The target, a bacterial endonuclease: MNKKFIQLAKDRNLLYRGGFLPYNPTLLEHARNLRKHATPEERKLWKFLKSLPIRVLRQRPIDHYIVDFYIPAQNTVIEIDGGQHFSEVGKQMDSTRTKTLELYDLKVLRYTNLEIISEFDAVCKLLYSEFALDR

The starting binder, a nanobody: QVQLVESGGGLVQPGGRLRLSCAASGFGFRLLNYQWYRQSPGTERELVAAILGLGGRTDYGDSVKGRFTISRDNAKTTVYLEMNSLKPEDTATYYCSASRNTREYWGRGTQVTVSS

Computed backbone of the complex, before any changes:
Amino acid sequence: MNKKFIQLAKDRNLLYRGGFLPYNPTLLEHARNLRKHATPEERKLWKFLKSLPIRVLRQRPIDHYIVDFYIPAQNTVIEIDGGQHFSEVGKQMDSTRTKTLELYDLKVLRYTNLEIISEFDAVCKLLYSEFALDR
Amino acid sequence: QVQLVESGGGLVQPGGRLRLSCAASGFGFRLLNYQWYRQSPGTERELVAAILGLGGRTDYGDSVKGRFTISRDNAKTTVYLEMNSLKPEDTATYYCSASRNTREYWGRGTQVTVSS
Repeated sequence: MNKKFIQLAKDRNLLYRGGFLPYNPTLLEHARNLRKHATPEERKLWKFLKSLPIRVLRQRPIDHYIVDFYIPAQNTVIEIDGGQHFSEVGKQMDSTRTKTLELYDLKVLRYTNLEIISEFDAVCKLLYSEFALDR
Repeated sequence: QVQLVESGGGLVQPGGRLRLSCAASGFGFRLLNYQWYRQSPGTERELVAAILGLGGRTDYGDSVKGRFTISRDNAKTTVYLEMNSLKPEDTATYYCSASRNTREYWGRGTQVTVSS
């Protein structure tokens, strides 16, 4: 049991059980609904991700959020969103959501719907590189 | 593998012009963010210009605004830095970089020297 995560769970009113990151259990029903009603882009990326020799979970509650894809062995979350900030190179994320997920030692990878639609082969190759897969 | 090769550096007089090129090979040219950085001996590396993602939005360091232009050619998979009105303080090694999420790629640099 990670002592930092025990304290985070207490401070943020979350359920923490061995083998799982702290989460709000009231999100479980909503997460099931999101899996049933996946967007076309989510389905496209899911088909690729489930072909990999890694465990990937869809629509996973972590903290008070539901993340699109979670890869436990890589401490990685993948999010599909509508855009990227251009105000400064290197400062690009929704700071509250990303900072919260980083409390759990997660790296957050982001791609837009347009990138999934129009640059999918490159997205897959970048994910291979992020996961250090040798194929 | 993404690889970056800079060229176009050299010696130029103050007020002169140069165009740097960064030839990219590998994958994801349109999906990566590209940057030019520069570094003089004894200083920290500074961002000169950036061209971002599919949208191609650009950004510039304050000291080069209005004088430098970053662009790219998707067909040639090459990023350019057009440098006008060059000053002695622009003397540095210029580096091309590409990035996306946690992936970061760097060229070996090209020297620009602005001197009489």

Residues are numbered sequentially along each chain, without an antibody numbering scheme. The site on the target comprised a helical surface from L114 to E130, a strand from K107 to Y111, and a loop around F86. The binder's CDR1 lay against the helical surface, CDR2 reached toward L114 and the loop, and CDR3 ran between the strand and E130. All structures and outcomes here were computed, and no binding was measured.

## Round 1: R103->G

The binder's R103, in CDR3, rested against the target's S129 and formed a salt bridge with E130. With glycine there, predicted affinity fell. The model no longer placed the binder with confidence, which suggests that a side chain here helped to seat the loop. The starting design was retained.

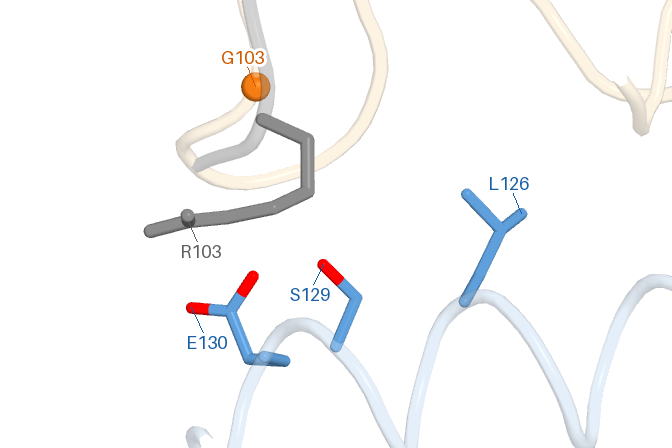
R103->G beside the target's L126, S129 and E130, with the old side chain gray, the new one orange and target residues blue. Here and below, any dashes link polar atoms that lie close in one sampled model; the text counts only contacts that most of the models share.

## Round 2: L54->Q

In CDR2, L54 lay against the target's L114, E115 and E119. The glutamine variant was predicted to bind more tightly and became the best design so far. Q54 made no stable contact in this model, but the binder's F27 gained the target's A122, and its R103 gained L126. A polar side chain may have been easier to accommodate near two glutamates, though the contacts did not establish this.

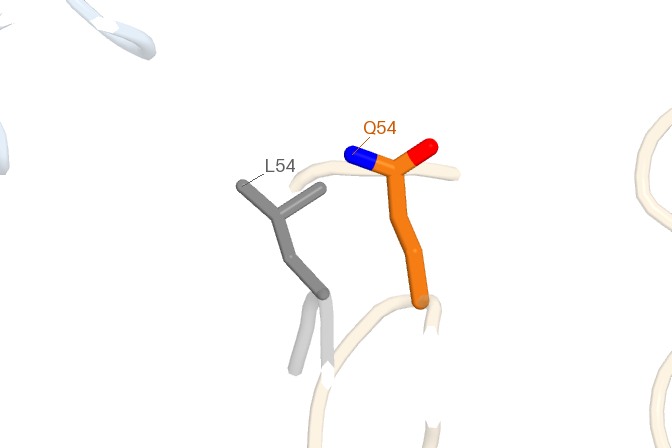
L54->Q, with the old binder laid onto the new pose and no target residue near enough to draw.

## Round 3: R100->K

R100 of CDR3 touched the target's Y111 and L126, paired with E115 and hydrogen-bonded to the backbone of R110. Predicted affinity rose with lysine, and the swap was kept. K100 preserved the packing and salt bridge but gave up the backbone bond. The binder's N101 also lost a hydrogen bond to Y111, and its T102 lost packing and a backbone bond with E130. These losses could not explain a gain; perhaps the slimmer lysine simply fitted better.

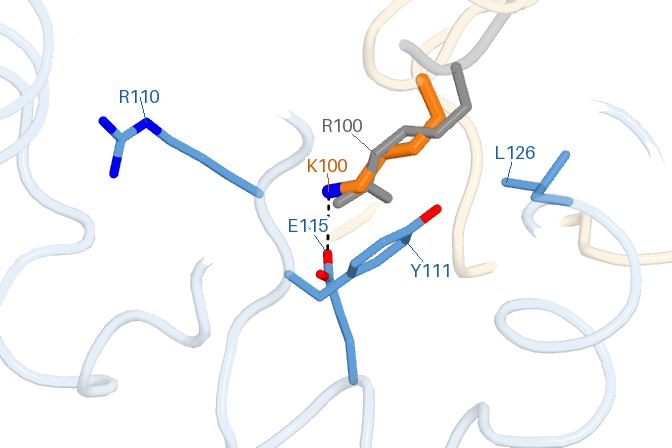
R100->K among the target's R110, Y111, E115 and L126.

## Round 4: L31->F

L31 of CDR1 was surrounded by the target's Y111, E115, E119, A122, V123 and L126. By the model, the phenylalanine variant was less likely to bind, so leucine stayed. F31 touched the same residues, while the binder's R30 lost contact with E119 and its L52 met F86. The pocket probably suited leucine's size and shape better than a rigid ring.

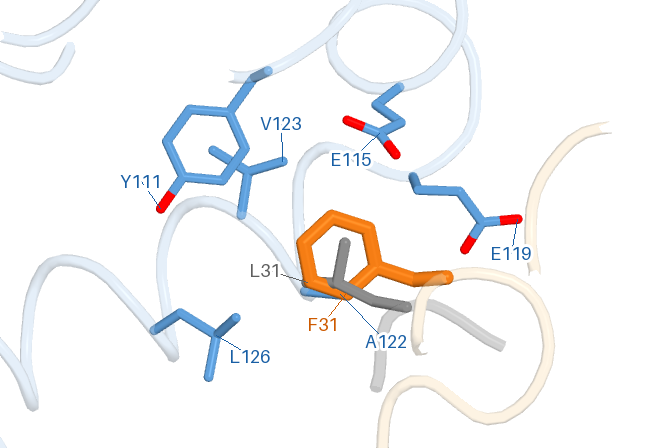
L31->F among the target's Y111, E115, E119, A122, V123 and L126.

## Round 5: G28->M

G28, also in CDR1, only grazed the target's A122. Methionine was predicted to bind worse and was dropped. It reached A122 and L126, and new contacts appeared elsewhere, including a salt bridge from the binder's R30 to E119. However, the binder's F27 lost L126. Methionine may have displaced a useful neighbor, or the loop may have needed glycine's flexibility.

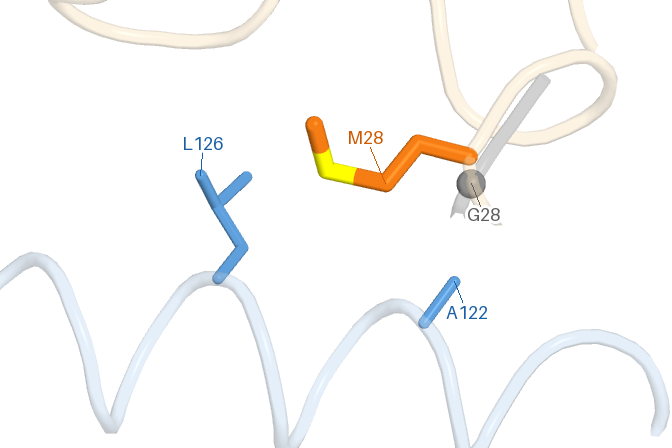
G28->M next to the target's A122 and L126.

## Round 6: N101->M

N101 of CDR3 lay along the target's L109 and R110 and hydrogen-bonded to the R110 backbone. Predicted affinity fell sharply, and the swap was rejected. M101 touched only L109, and a salt bridge gained between the binder's R30 and E119 did not compensate. The longer, nonpolar side chain could not donate a hydrogen bond and probably fitted the strand poorly.

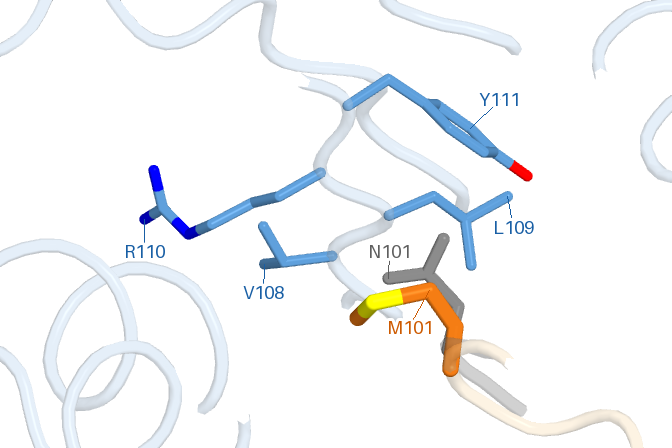
N101->M along the target's V108, L109, R110 and Y111.

## Round 7: R103->L

By this stage, the binder's R103 touched the target's L126, hydrogen-bonded to S129 and paired with E130. The leucine variant was predicted to bind better and became the best design so far. The pose shifted, L103 lay against all three residues, and the binder's T102 regained its backbone bond to E130. Compact nonpolar packing seemed to be worth more here than the salt bridge, whose benefit competition from water may have limited.

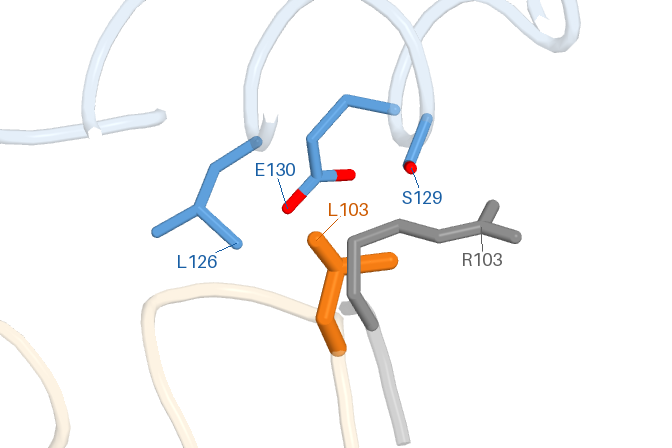
R103->L beside the target's L126, S129 and E130.

## Round 8: L52->R

L52 of CDR2 had no consistent contact with the target in the best design so far. Arginine left predicted affinity about the same and was not adopted. R52 found no lasting partner either, so its charge probably had little to act on.

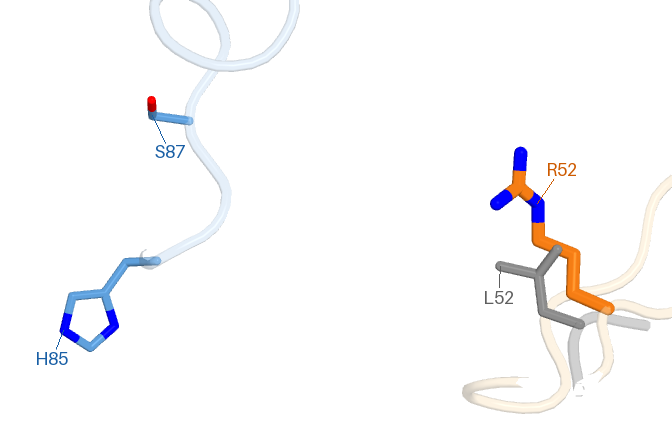
L52->R near the target's H85 and S87.

## Round 9: K100->W

The binder's K100 lay against the target's Y111 and L126 and formed a salt bridge with E115. With tryptophan, the design was predicted to bind far more weakly, so lysine remained. W100 touched Y111, L126 and E130, but the salt bridge was gone and the pose moved. The binder's N101 lost its bond to R110, its L103 lost E130, and its R57 came close to the target's like-charged K91. Both the missing charge and the added bulk may have contributed.

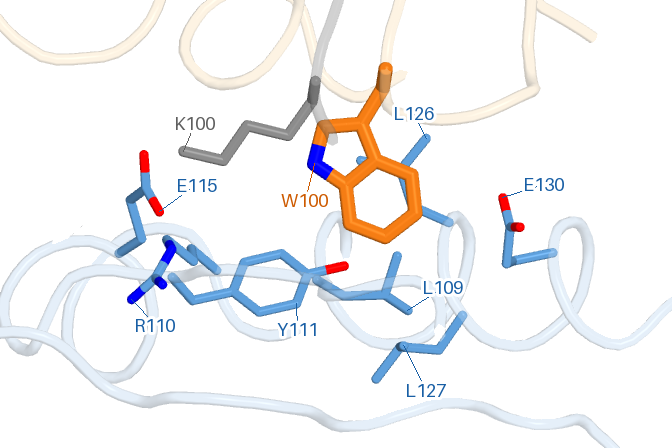
K100->W amid target residues including Y111, E115, L126 and E130.

## Round 10: L103->Y

The binder's L103 covered the target's L126, S129 and E130. Tyrosine made binding less likely, by the model, and was not kept. Y103 touched only L126, and the binder's T102 lost its backbone bond to E130. The ring was probably too large to settle where leucine had.

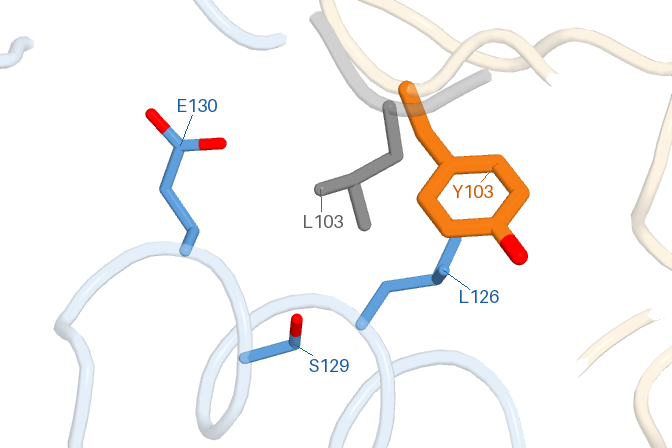
L103->Y beside the target's L126, S129 and E130.

## Round 11: L103->D

The same leucine, resting on the target's L126, S129 and E130, was next swapped for aspartate. Predicted affinity fell, and leucine again stayed. D103 lost the packing and put a negative charge near E130. The binder's L32 also lost L126, and its T102 lost the backbone bond to E130. Charge repulsion and the loss of nonpolar surface were both plausible causes.

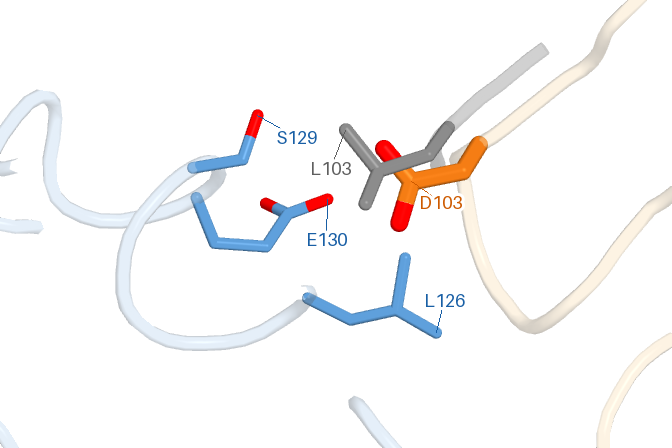
L103->D near the target's L126, S129 and E130.

## Round 12: Y105->E

Y105 of CDR3 made only glancing contact with the target's L126. The glutamate variant was predicted to bind worse and was set aside. E105 had no stable target contact, and three other binder residues lost interactions: L32 with L126, T102 its backbone bond with E130, and L103 with S129. Tyrosine may therefore have supported the residues that did the packing.

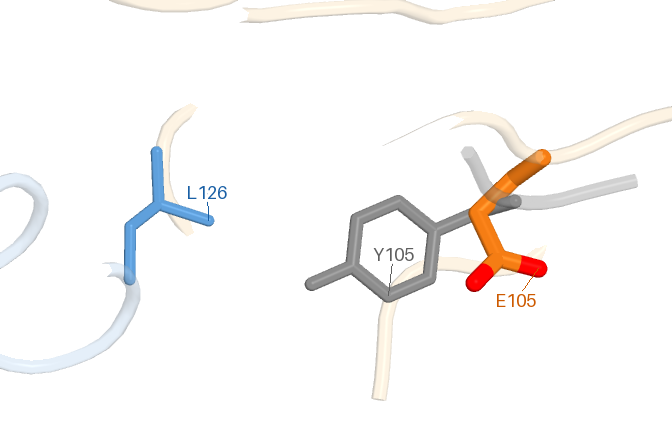
Y105->E near the target's L126.

## Round 13: N101->Q

The binder's N101 touched the target's L109 and hydrogen-bonded to the backbone of R110. Glutamine, only one methylene group longer, was predicted to bind far more weakly and was discarded. Q101 kept the hydrogen bond and lay against L109 and R110, but the pose shifted. Evidently the bond alone was not enough, and asparagine's shorter reach probably held the loop at a better distance.

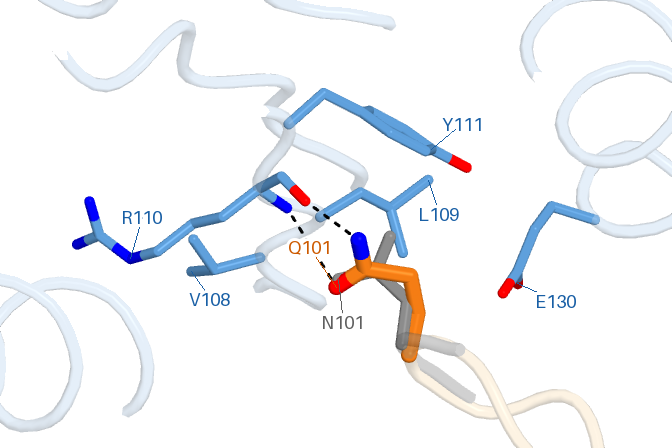
N101->Q by the target's V108 to Y111 and E130.

## Round 14: R57->S

R57 of CDR2 leaned on the target's F86. Predicted affinity hardly changed with serine, and arginine was retained. S57 only brushed F86, suggesting that this contact contributed little.

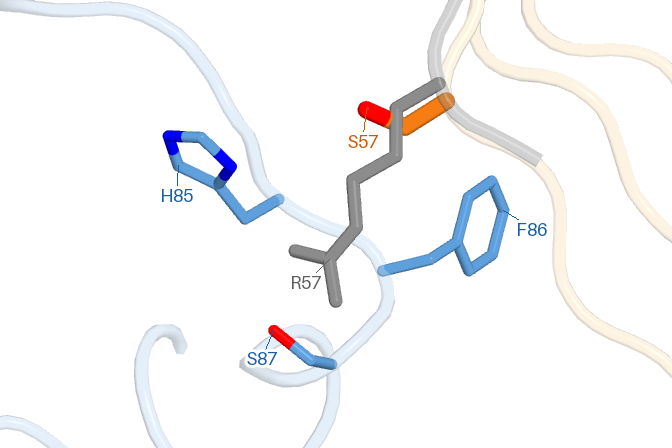
R57->S near the target's H85, F86 and S87.

## Round 15: D59->N

D59, also in CDR2, touched the target's E88. The asparagine variant was predicted to bind about equally well and was not carried forward. The pose shifted, and N59 had no consistent contact. Removing a negative charge beside a glutamate might have been expected to help, but the pair was probably too exposed to matter much.

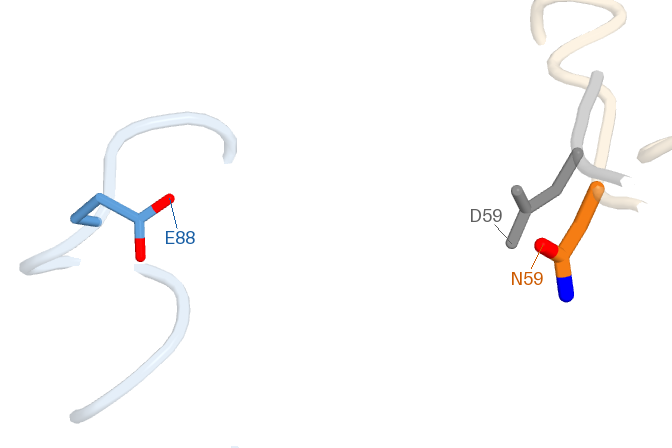
D59->N near the target's E88.

## Round 16: N101->W

The binder's N101, with its contact to the target's L109 and its bond to the R110 backbone, was swapped for tryptophan. By the model, this design was far less likely to bind, and asparagine stayed. W101 lay against L109 and R110 without the hydrogen bond, and the binder's T102 lost its backbone bond to E130. Like the methionine and glutamine results, this pointed to a position with little tolerance for a larger side chain.

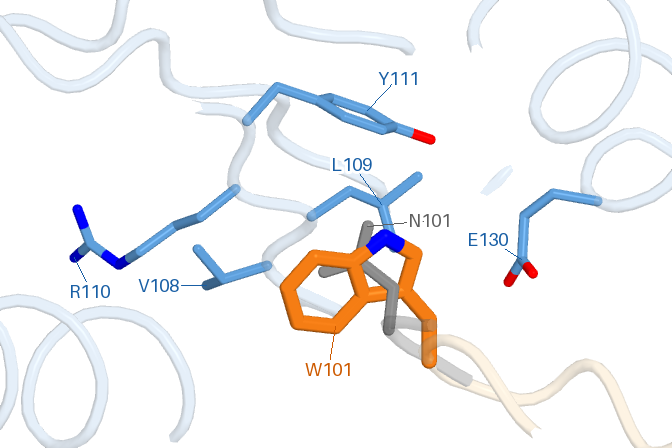
N101->W by the target's V108 to Y111 and E130.

## Round 17: L52->S

The binder's L52 still had no regular partner on the target. Serine made no appreciable difference to predicted affinity, so leucine was left in place. S52 also stayed out of steady contact. Since arginine had behaved similarly, the position appeared to be peripheral to the interface.

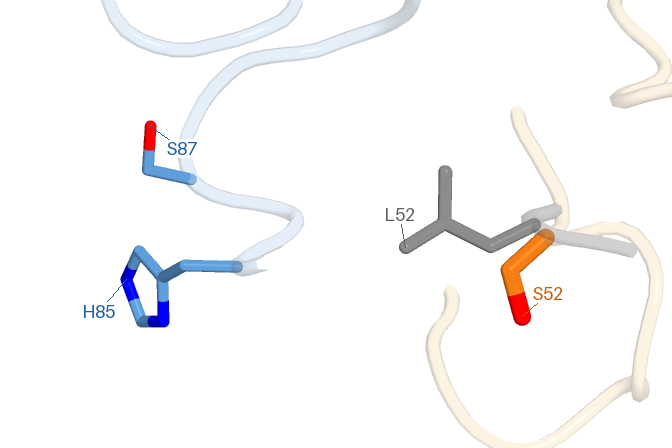
L52->S near the target's H85 and S87.

## Round 18: L32->D

L32 of CDR1 rested on the target's L126. With aspartate, predicted affinity fell steeply, and the swap was rejected. The model could not settle on a reliable pose. A charged group was probably costly to bury against L126, especially with the target's acidic E115 nearby.

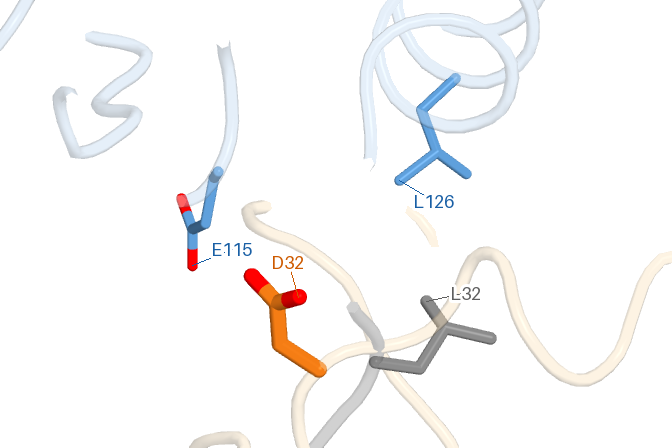
L32->D near the target's E115 and L126, with the variant laid onto the earlier design's pose.

## The final design

The best design overall came from round 7: QVQLVESGGGLVQPGGRLRLSCAASGFGFRLLNYQWYRQSPGTERELVAAILGQGGRTDYGDSVKGRFTISRDNAKTTVYLEMNSLKPEDTATYYCSASKNTLEYWGRGTQVTVSS

It carried L54->Q + R100->K + L103 in place of R103, and it was predicted to bind far better than the start, with a confidently modelled interface. In this model, the binder's Q54 did touch the target's L114 and E115, and its L47 and A50 met V89.

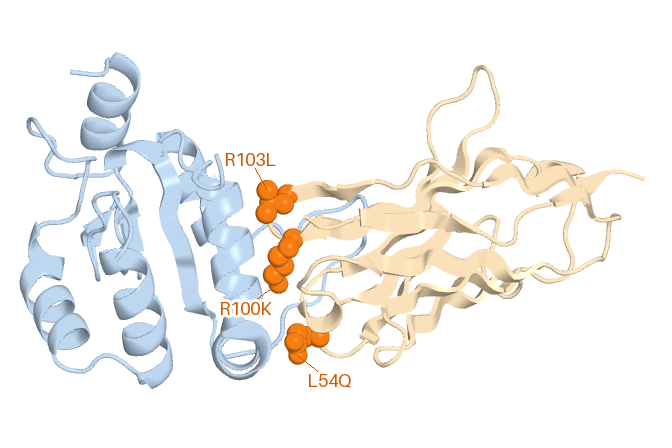
The final complex, with the target pale blue, the binder pale orange and the side chains that differ from the start as orange spheres.

## What the target wanted

The predictions favored nonpolar cover for the target's L126 and its helical neighbors, supplied by the binder's F27, L31, L32 and L103. Leucine was preferred to an aromatic ring at 31 and 103, and it outdid even a salt-bridging arginine at 103. Glycine at 103 and methionine at 28 were unfavorable, as were acidic side chains at 32, 103 and 105.

Beside this patch, the predictions favored precisely sized polar groups. Lysine at binder position 100 paired with the target's E115 and did better than arginine and far better than tryptophan. Asparagine at 101 bonded to the R110 backbone, and every larger replacement tried was heavily penalized. The binder's T102, never swapped, hydrogen-bonded to E130.

In CDR2, glutamine was favored over leucine at 54, while the swaps at 52, 57 and 59, toward the target's loop, made little predicted difference. The model's main preferences were for close-fitting side chains in CDR1 and CDR3, with no extra bulk and no added negative charge near L126 and E130.